Scientist: The target is a bacterial ferredoxin: MRCHDKHVLMCTGPRCTENGATAEEMFRLLGQAIDACDGLRAKRTRTHCFAVCKQGPIMAVYPDGVWYRNVDATAIRRIVSEHLSGGCPVEPLVFHRLGVGDIEPEAAS

The starting nanobody, numbered sequentially along its chain, is: QVQLQESGGGLVQAGGSLRLSCAASGNISSFINDGWYRQAPGKEREFVAAINNKGRTDYADSVKGRFTISRDNAKNTVYLQMNSLKPEDTAVYYCASDFEEYWGQGTQVTVSS

Predicted complex (target, then binder):
Amino acid sequence: MRCHDKHVLMCTGPRCTENGATAEEMFRLLGQAIDACDGLRAKRTRTHCFAVCKQGPIMAVYPDGVWYRNVDATAIRRIVSEHLSGGCPVEPLVFHRLGVGDIEPEAAS
Amino acid sequence: QVQLQESGGGLVQAGGSLRLSCAASGNISSFINDGWYRQAPGKEREFVAAINNKGRTDYADSVKGRFTISRDNAKNTVYLQMNSLKPEDTAVYYCASDFEEYWGQGTQVTVSS
């Protein structure tokens, strides 16, 4: 297993999106994005259930303990560049943090 | 503003070949991720192939071994070489860039039996 600084877990199970298809496409884009970024040491892993079955695709970033919802293609671009490479979580999509709990995004209504 | 323009579509007999091109223009700093998608009448748009700035490629299972994506960075152009075409490949083919933020207008590919 290659050395990595971030571990990105993404649910591609059937309950998170329409039979998981959208989440699988976003997982594929995540792989393209990580590979494209020089010096980024991130590992991506599929899971089939986080037991969070709303507003998928759902993604978790560790060791940071930052959890994202509604991860679309724009979100993949922003998460990789701003958070994984830049160290700054994409706050509008964050719904949970390790050690803090659930967070109500400012842009969500 | 980025603009994508597909070309190279047309009518071809089964077993034939076509090469699609996607030329990008406008305020482009760099393309990180480029891809081809297709939509047949009455079906959802589906992924065909993708390439990133490091040359990593992904293909849909239905086209592996028959289609090849490539990129000419000097021309800001992405290509899709389509060989051994089948009637089921008939669709409008779209290119997309920058994590699906930019889309072309589409080019029709029709494969006759």

All structures and binding changes here are computed by a predictive model rather than measured.

What is the expected outcome of the binder swap Asn52→Gln?

Colleague: Binding is likely much impaired. In CDR2, Asn52 hydrogen-bonds to the target's Gln32 and Asp35 and rests against its Ala36. With glutamine, no reliable binding arrangement emerges, so this starting interface may not accommodate the longer amide.

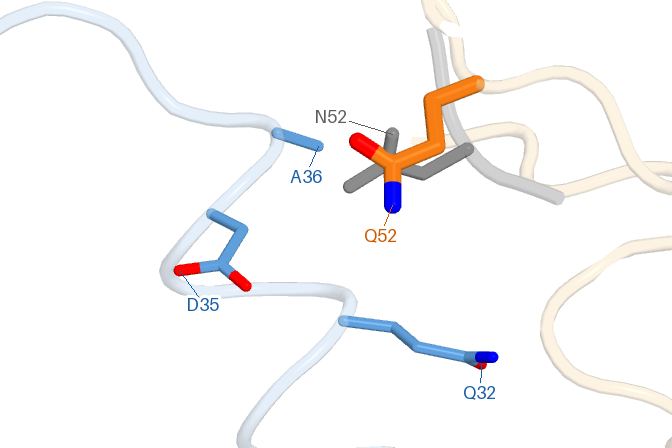
Asn52→Gln, with the old side chain gray, the new one orange, and target Gln32, Asp35 and Ala36 blue. Dashes in these pictures mark polar contacts in a single prediction; the text counts only contacts that most of the models share.

Scientist: Is the Asp98→Tyr variant predicted to be the better binder?

Colleague: No, predicted comparable. This CDR3 position trades a salt bridge with target Arg77 for packing against it, while binder Tyr37 gains a hydrogen bond to target Glu25. Gains and losses may cancel. The starting design remains the baseline.

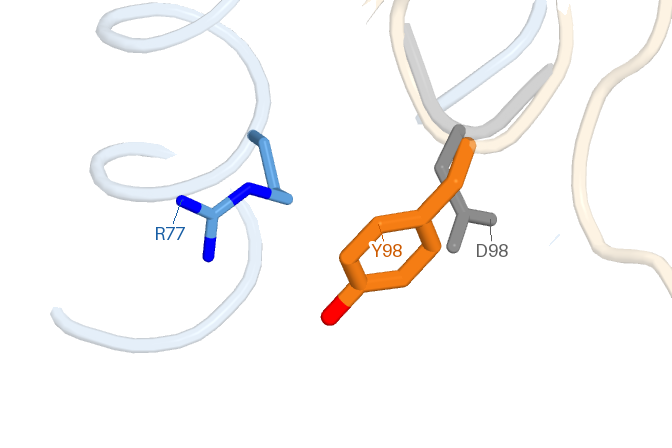
Asp98→Tyr beside target Arg77.

Scientist: Tighter or looser binding after Ala50→Asp?

Colleague: Tighter, in the prediction. Ala50 in CDR2 hardly reaches the target, whereas aspartate forms a salt bridge with target Arg28 and both hydrogen-bonds and packs with target Gln32. A carboxylate seems to suit these polar neighbours on the helix, enough to outweigh losing the bridge from binder Asp98 to target Arg77. This becomes the baseline.

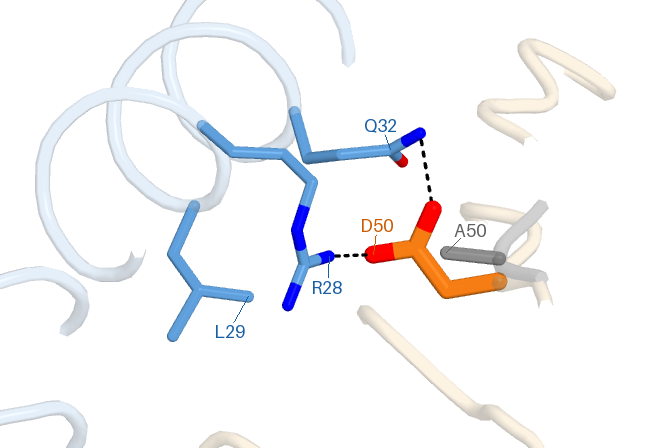
Ala50→Asp beside target Arg28, Leu29 and Gln32.

Scientist: How would you tag Phe99→Leu: better, worse or a tie?

Colleague: Predicted better. Phe99 in CDR3 lies against the target's Leu29, Ala33, Ala73 and Arg77. Leucine keeps all but Ala73, and binder Asp58 loses its hydrogen bond to target Gln32. The contacts don't explain the gain, though a smaller hydrophobic side chain may fit this largely nonpolar patch more easily. Leu99 is carried forward.

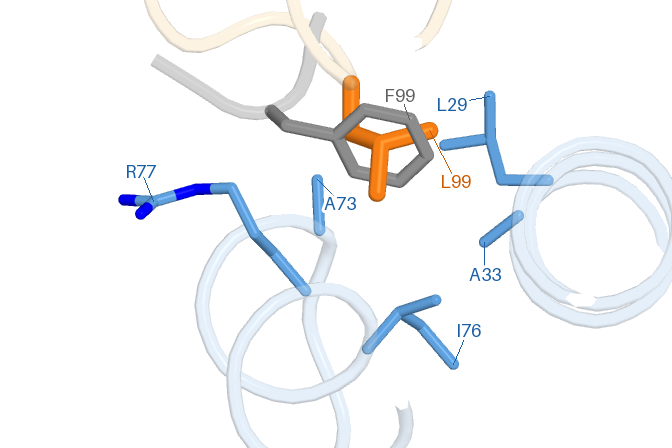
Phe99→Leu among target Leu29, Ala33, Ala73, Ile76 and Arg77.

Scientist: What is expected from Asn53→Lys, Glu100→Gln and Glu101→Arg together?

Colleague: Likely improved binding. Position 53 in CDR2 still touches target Ala36. In CDR3, Gln100 keeps the packing against target Leu29 and Ala73 while removing a negative charge near target Glu25, which may help. Arg101 still leans on target Arg77, but a salt bridge gives way to neighbouring positive charges.

Elsewhere, binder Tyr37 gains packing with target Glu25, binder Arg56 a hydrogen bond to target Gln32, and binder Asp98 a backbone hydrogen bond to target Arg77. No single swap can take the credit, and all three join the baseline.

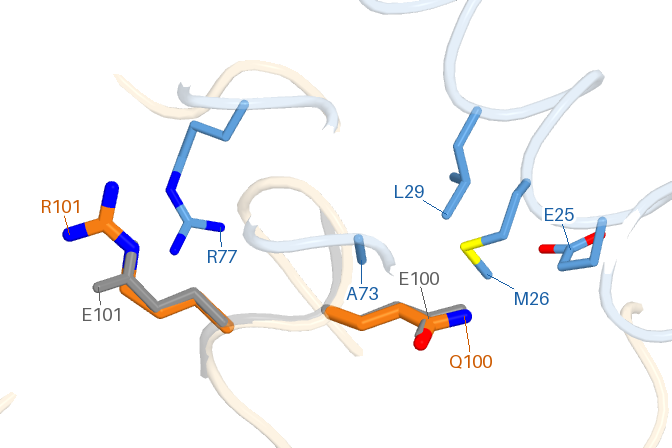
Glu100→Gln and Glu101→Arg with target Glu25, Met26, Leu29, Ala73 and Arg77.

Scientist: Is Asn52→Ser predicted to bind better?

Colleague: No, predicted worse. Serine still hydrogen-bonds to target Asp35, but loses asparagine's bond to the backbone of target Gln32 and its contact with target Ala36. The binder's framework residues Tyr37 and Phe47 also lose contact with target Glu25, so the cost may be spread across the interface.

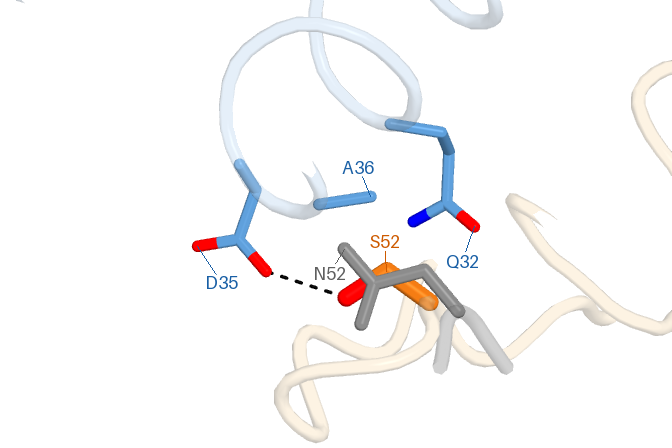
Asn52→Ser beside target Gln32, Asp35 and Ala36.

Scientist: Tighter or looser with Arg56→Val, Asp58→Ile and Leu99→Glu?

Colleague: Predicted far looser, and the nanobody can't be placed with confidence. In the baseline's CDR2, Arg56 hydrogen-bonds to target Gly31 and Gln32, and Asp58 pairs with target Arg28. Valine and isoleucine side chains can't make those bonds, while Glu99 would bring a charge beside target Leu29 and Ile76. Any of these could be responsible.

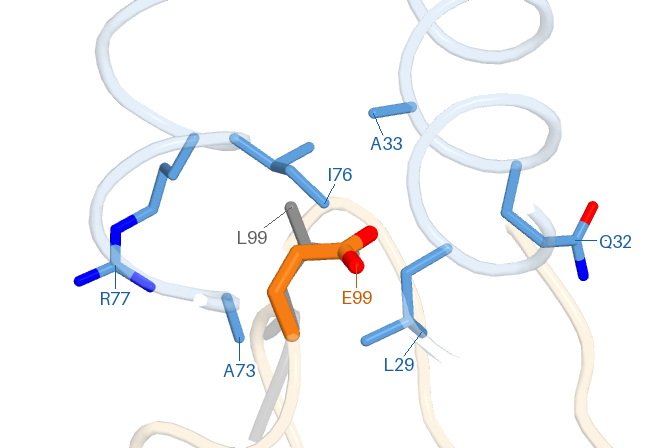
Leu99→Glu laid onto the baseline pose, with target Leu29, Gln32, Ala33, Ala73, Ile76 and Arg77.

Scientist: Better, worse or a tie for Arg56→Lys, Leu99→Trp and Arg101→Lys?

Colleague: Worse, as modelled. Lys56 keeps hydrogen bonds to target Gln32 but loses the one to target Gly31's backbone. Trp99 touches target Gln32 and Ala33 and gives up Ile76, while Lys101 stays near target Arg77 without packing against it. New hydrogen bonds elsewhere don't appear to compensate. Tryptophan's bulk may contribute, but its effect isn't isolated.

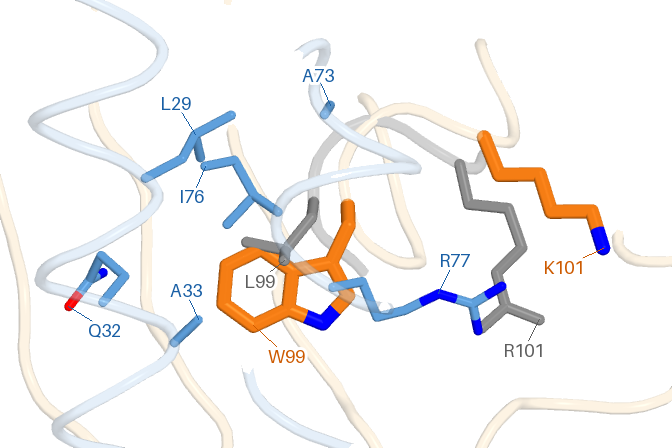
Leu99→Trp and Arg101→Lys with target Leu29, Gln32, Ala33, Ala73, Ile76 and Arg77.

Scientist: What is the expected result of Asn33→Asp, Asn52→Thr and Leu99→Arg?

Colleague: Binding is likely much impaired, with no dependable complex to inspect. Binder Asn33, in CDR1, only grazes target Leu29 in the baseline. Branched threonine could disturb the bonds to target Gln32 and Asp35, and Arg99 would put a charge on the nonpolar patch beside target Arg77. The causes can't be separated.

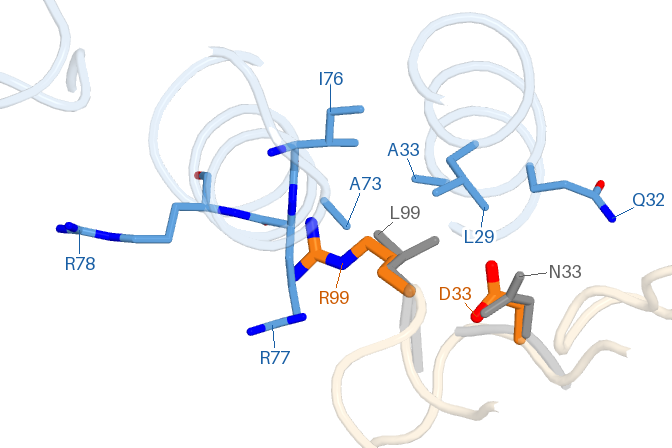
Leu99→Arg and Asn33→Asp laid onto the baseline pose, with target Leu29, Gln32, Ala33, Ala73, Ile76, Arg77 and Arg78.

Scientist: Is the Ile51→Leu variant predicted to be better?

Colleague: No, predicted comparable. Either side chain at this CDR2 position only brushes target Gln32, so there is probably little to gain or lose. Ile51 stays.

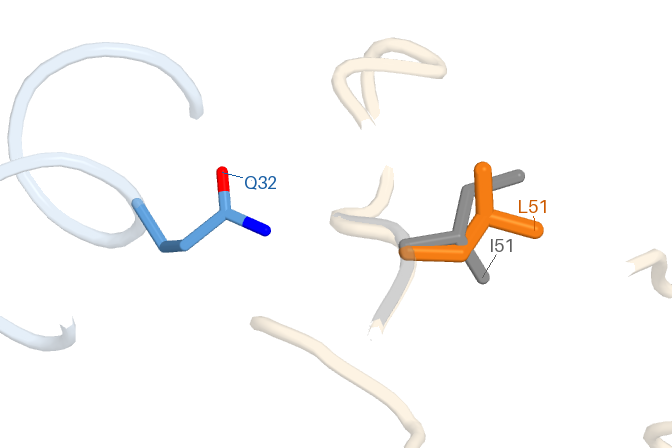
Ile51→Leu near target Gln32.

Scientist: Tighter or looser after Ile32→Val, Asn33→Trp and Asp50→Tyr?

Colleague: Much looser, by the prediction, and the nanobody shifts on the target. In CDR1, Ile32's contact with target Ala33 goes, and neither Val32 nor Trp33 holds a consistent contact. Tyr50 hydrogen-bonds to target Asp35 but gives up the salt bridge to target Arg28 and the hydrogen bond to target Gln32. That loss, or the added bulk, might drive the shift.

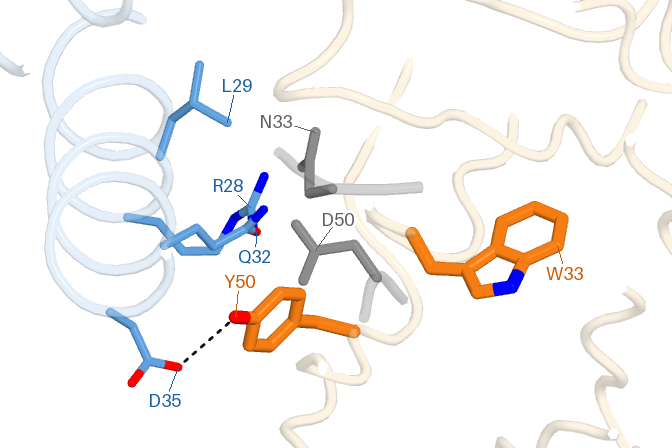
Asp50→Tyr and Asn33→Trp with target Arg28, Leu29, Gln32 and Asp35.

Scientist: Which tag fits Ile32→Phe: better, worse or tie?

Colleague: A predicted tie. The ring keeps contact with target Ala33 and extends to target Arg77 and Val80, but binder Asn52 loses a hydrogen bond to target Gln32. The wider packing brings no apparent net benefit, so Ile32 stays.

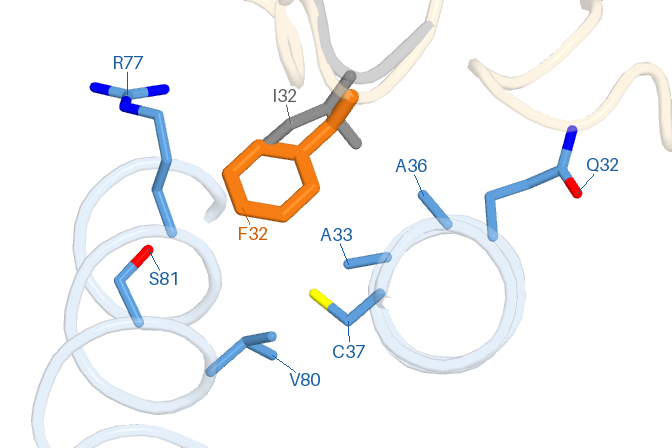
Ile32→Phe with target Gln32, Ala33, Ala36, Cys37, Arg77, Val80 and Ser81.

Scientist: What is expected from Arg101→Lys alone?

Colleague: Likely comparable binding. Arginine lies against target Arg77 despite their like charges, whereas lysine makes no lasting contact. That interaction seems dispensable, which points toward Lys56 or Trp99 as the trouble in the earlier variant containing Lys101. The baseline keeps Arg101.

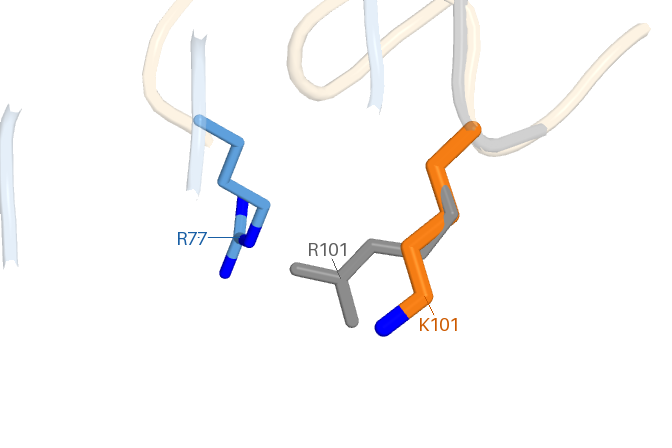
Arg101→Lys near target Arg77.

Scientist: On the present baseline, is Asn52→Gln predicted to be better?

Colleague: No, predicted comparable, although the same swap does far worse in the starting design. Gln52 only packs against target Gln32, losing asparagine's hydrogen bonds, while binder Asn33 gains a hydrogen bond to that residue and binder Ile32 moves against it. The swaps adopted since may make the interface less reliant on Asn52, though the contacts don't settle why serine fares worse. Asn52 stays.

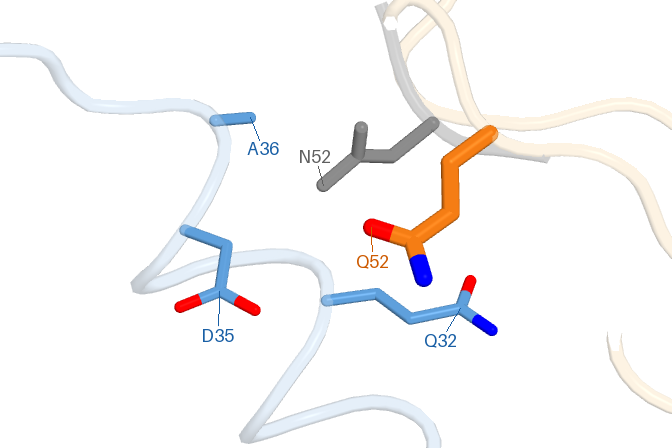
Asn52→Gln beside target Gln32, Asp35 and Ala36.

Scientist: Tighter or looser after Gln100→Leu?

Colleague: Neither, really, in the prediction. Both side chains rest on target Leu29 and Ala73, and neither puts a negative charge near target Glu25. The amide seems unnecessary, but Gln100 stays.

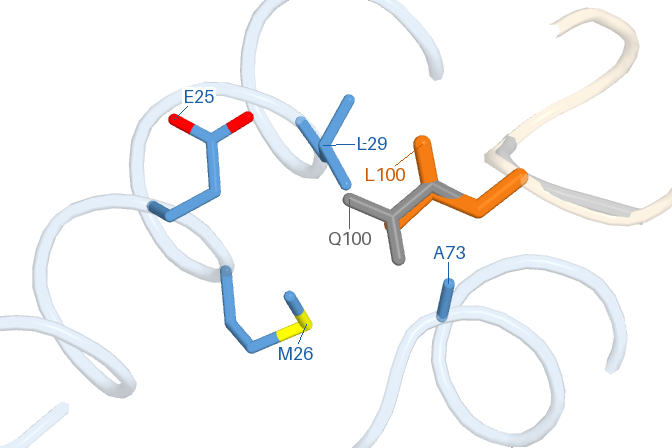
Gln100→Leu with target Glu25, Met26, Leu29 and Ala73.

Scientist: Better, worse or a tie for Asp50→Phe?

Colleague: Predicted worse. The ring still touches target Gln32, but can neither hydrogen-bond to it nor form a salt bridge with target Arg28. Binder Tyr37 also loses its hold on target Glu25. Alongside the alanine comparison, this suggests position 50 benefits from charge and hydrogen bonding more than from size.

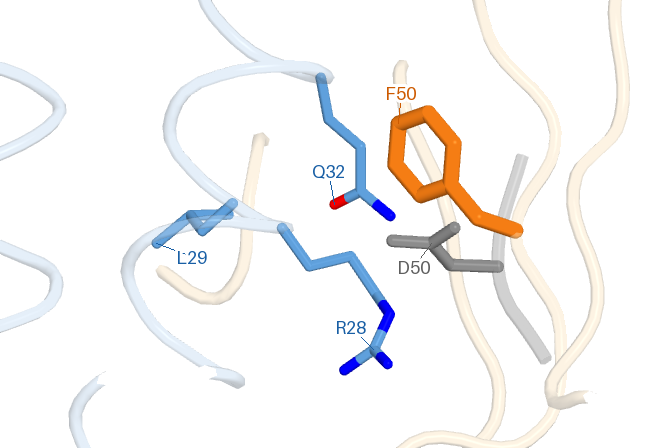
Asp50→Phe beside target Arg28, Leu29 and Gln32.

Scientist: Which design comes out best overall?

Colleague: The one carrying Ala50→Asp, Asn53→Lys, Phe99→Leu, Glu100→Gln and Glu101→Arg. It is predicted to bind far better than the start, with a confidently modelled interface: QVQLQESGGGLVQAGGSLRLSCAASGNISSFINDGWYRQAPGKEREFVADINKKGRTDYADSVKGRFTISRDNAKNTVYLQMNSLKPEDTAVYYCASDLQRYWGQGTQVTVSS

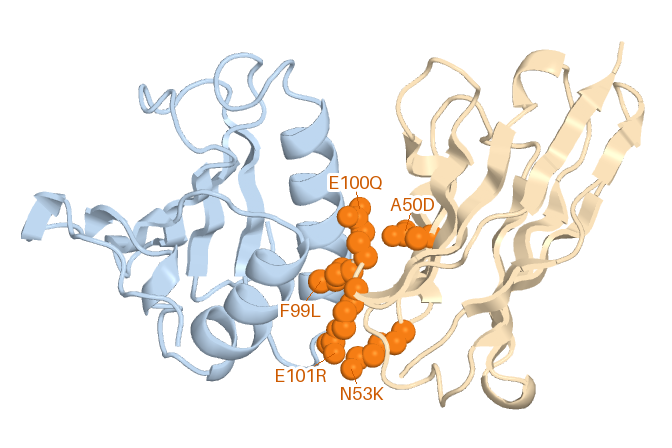
The final complex, with the target pale blue, the binder pale orange and side chains that differ from the start as orange spheres.

Scientist: So what does this target want from a binder?

Colleague: The predictions favor polar partners for the target helix bearing Arg28, Gln32 and Asp35. On the binder, that means aspartate at 50 and preferably asparagine at 52. Its Arg56, Asp58, Tyr37 and Phe47 also engage that helix, though no variant isolates their contributions.

For the target patch around Leu29, Ile76 and Arg77, they favor a medium-sized hydrophobic side chain at binder position 99, with leucine ahead of phenylalanine. Uncharged glutamine or leucine serves at 100, and binder positions 32, 51 and 101 tolerate the single swaps tried.

They discourage a phenyl ring at 50 and serine at 52. Charge or tryptophan at 99, tyrosine at 50, and nonpolar replacements at 56 and 58 also look risky, although that evidence comes only from combined swaps.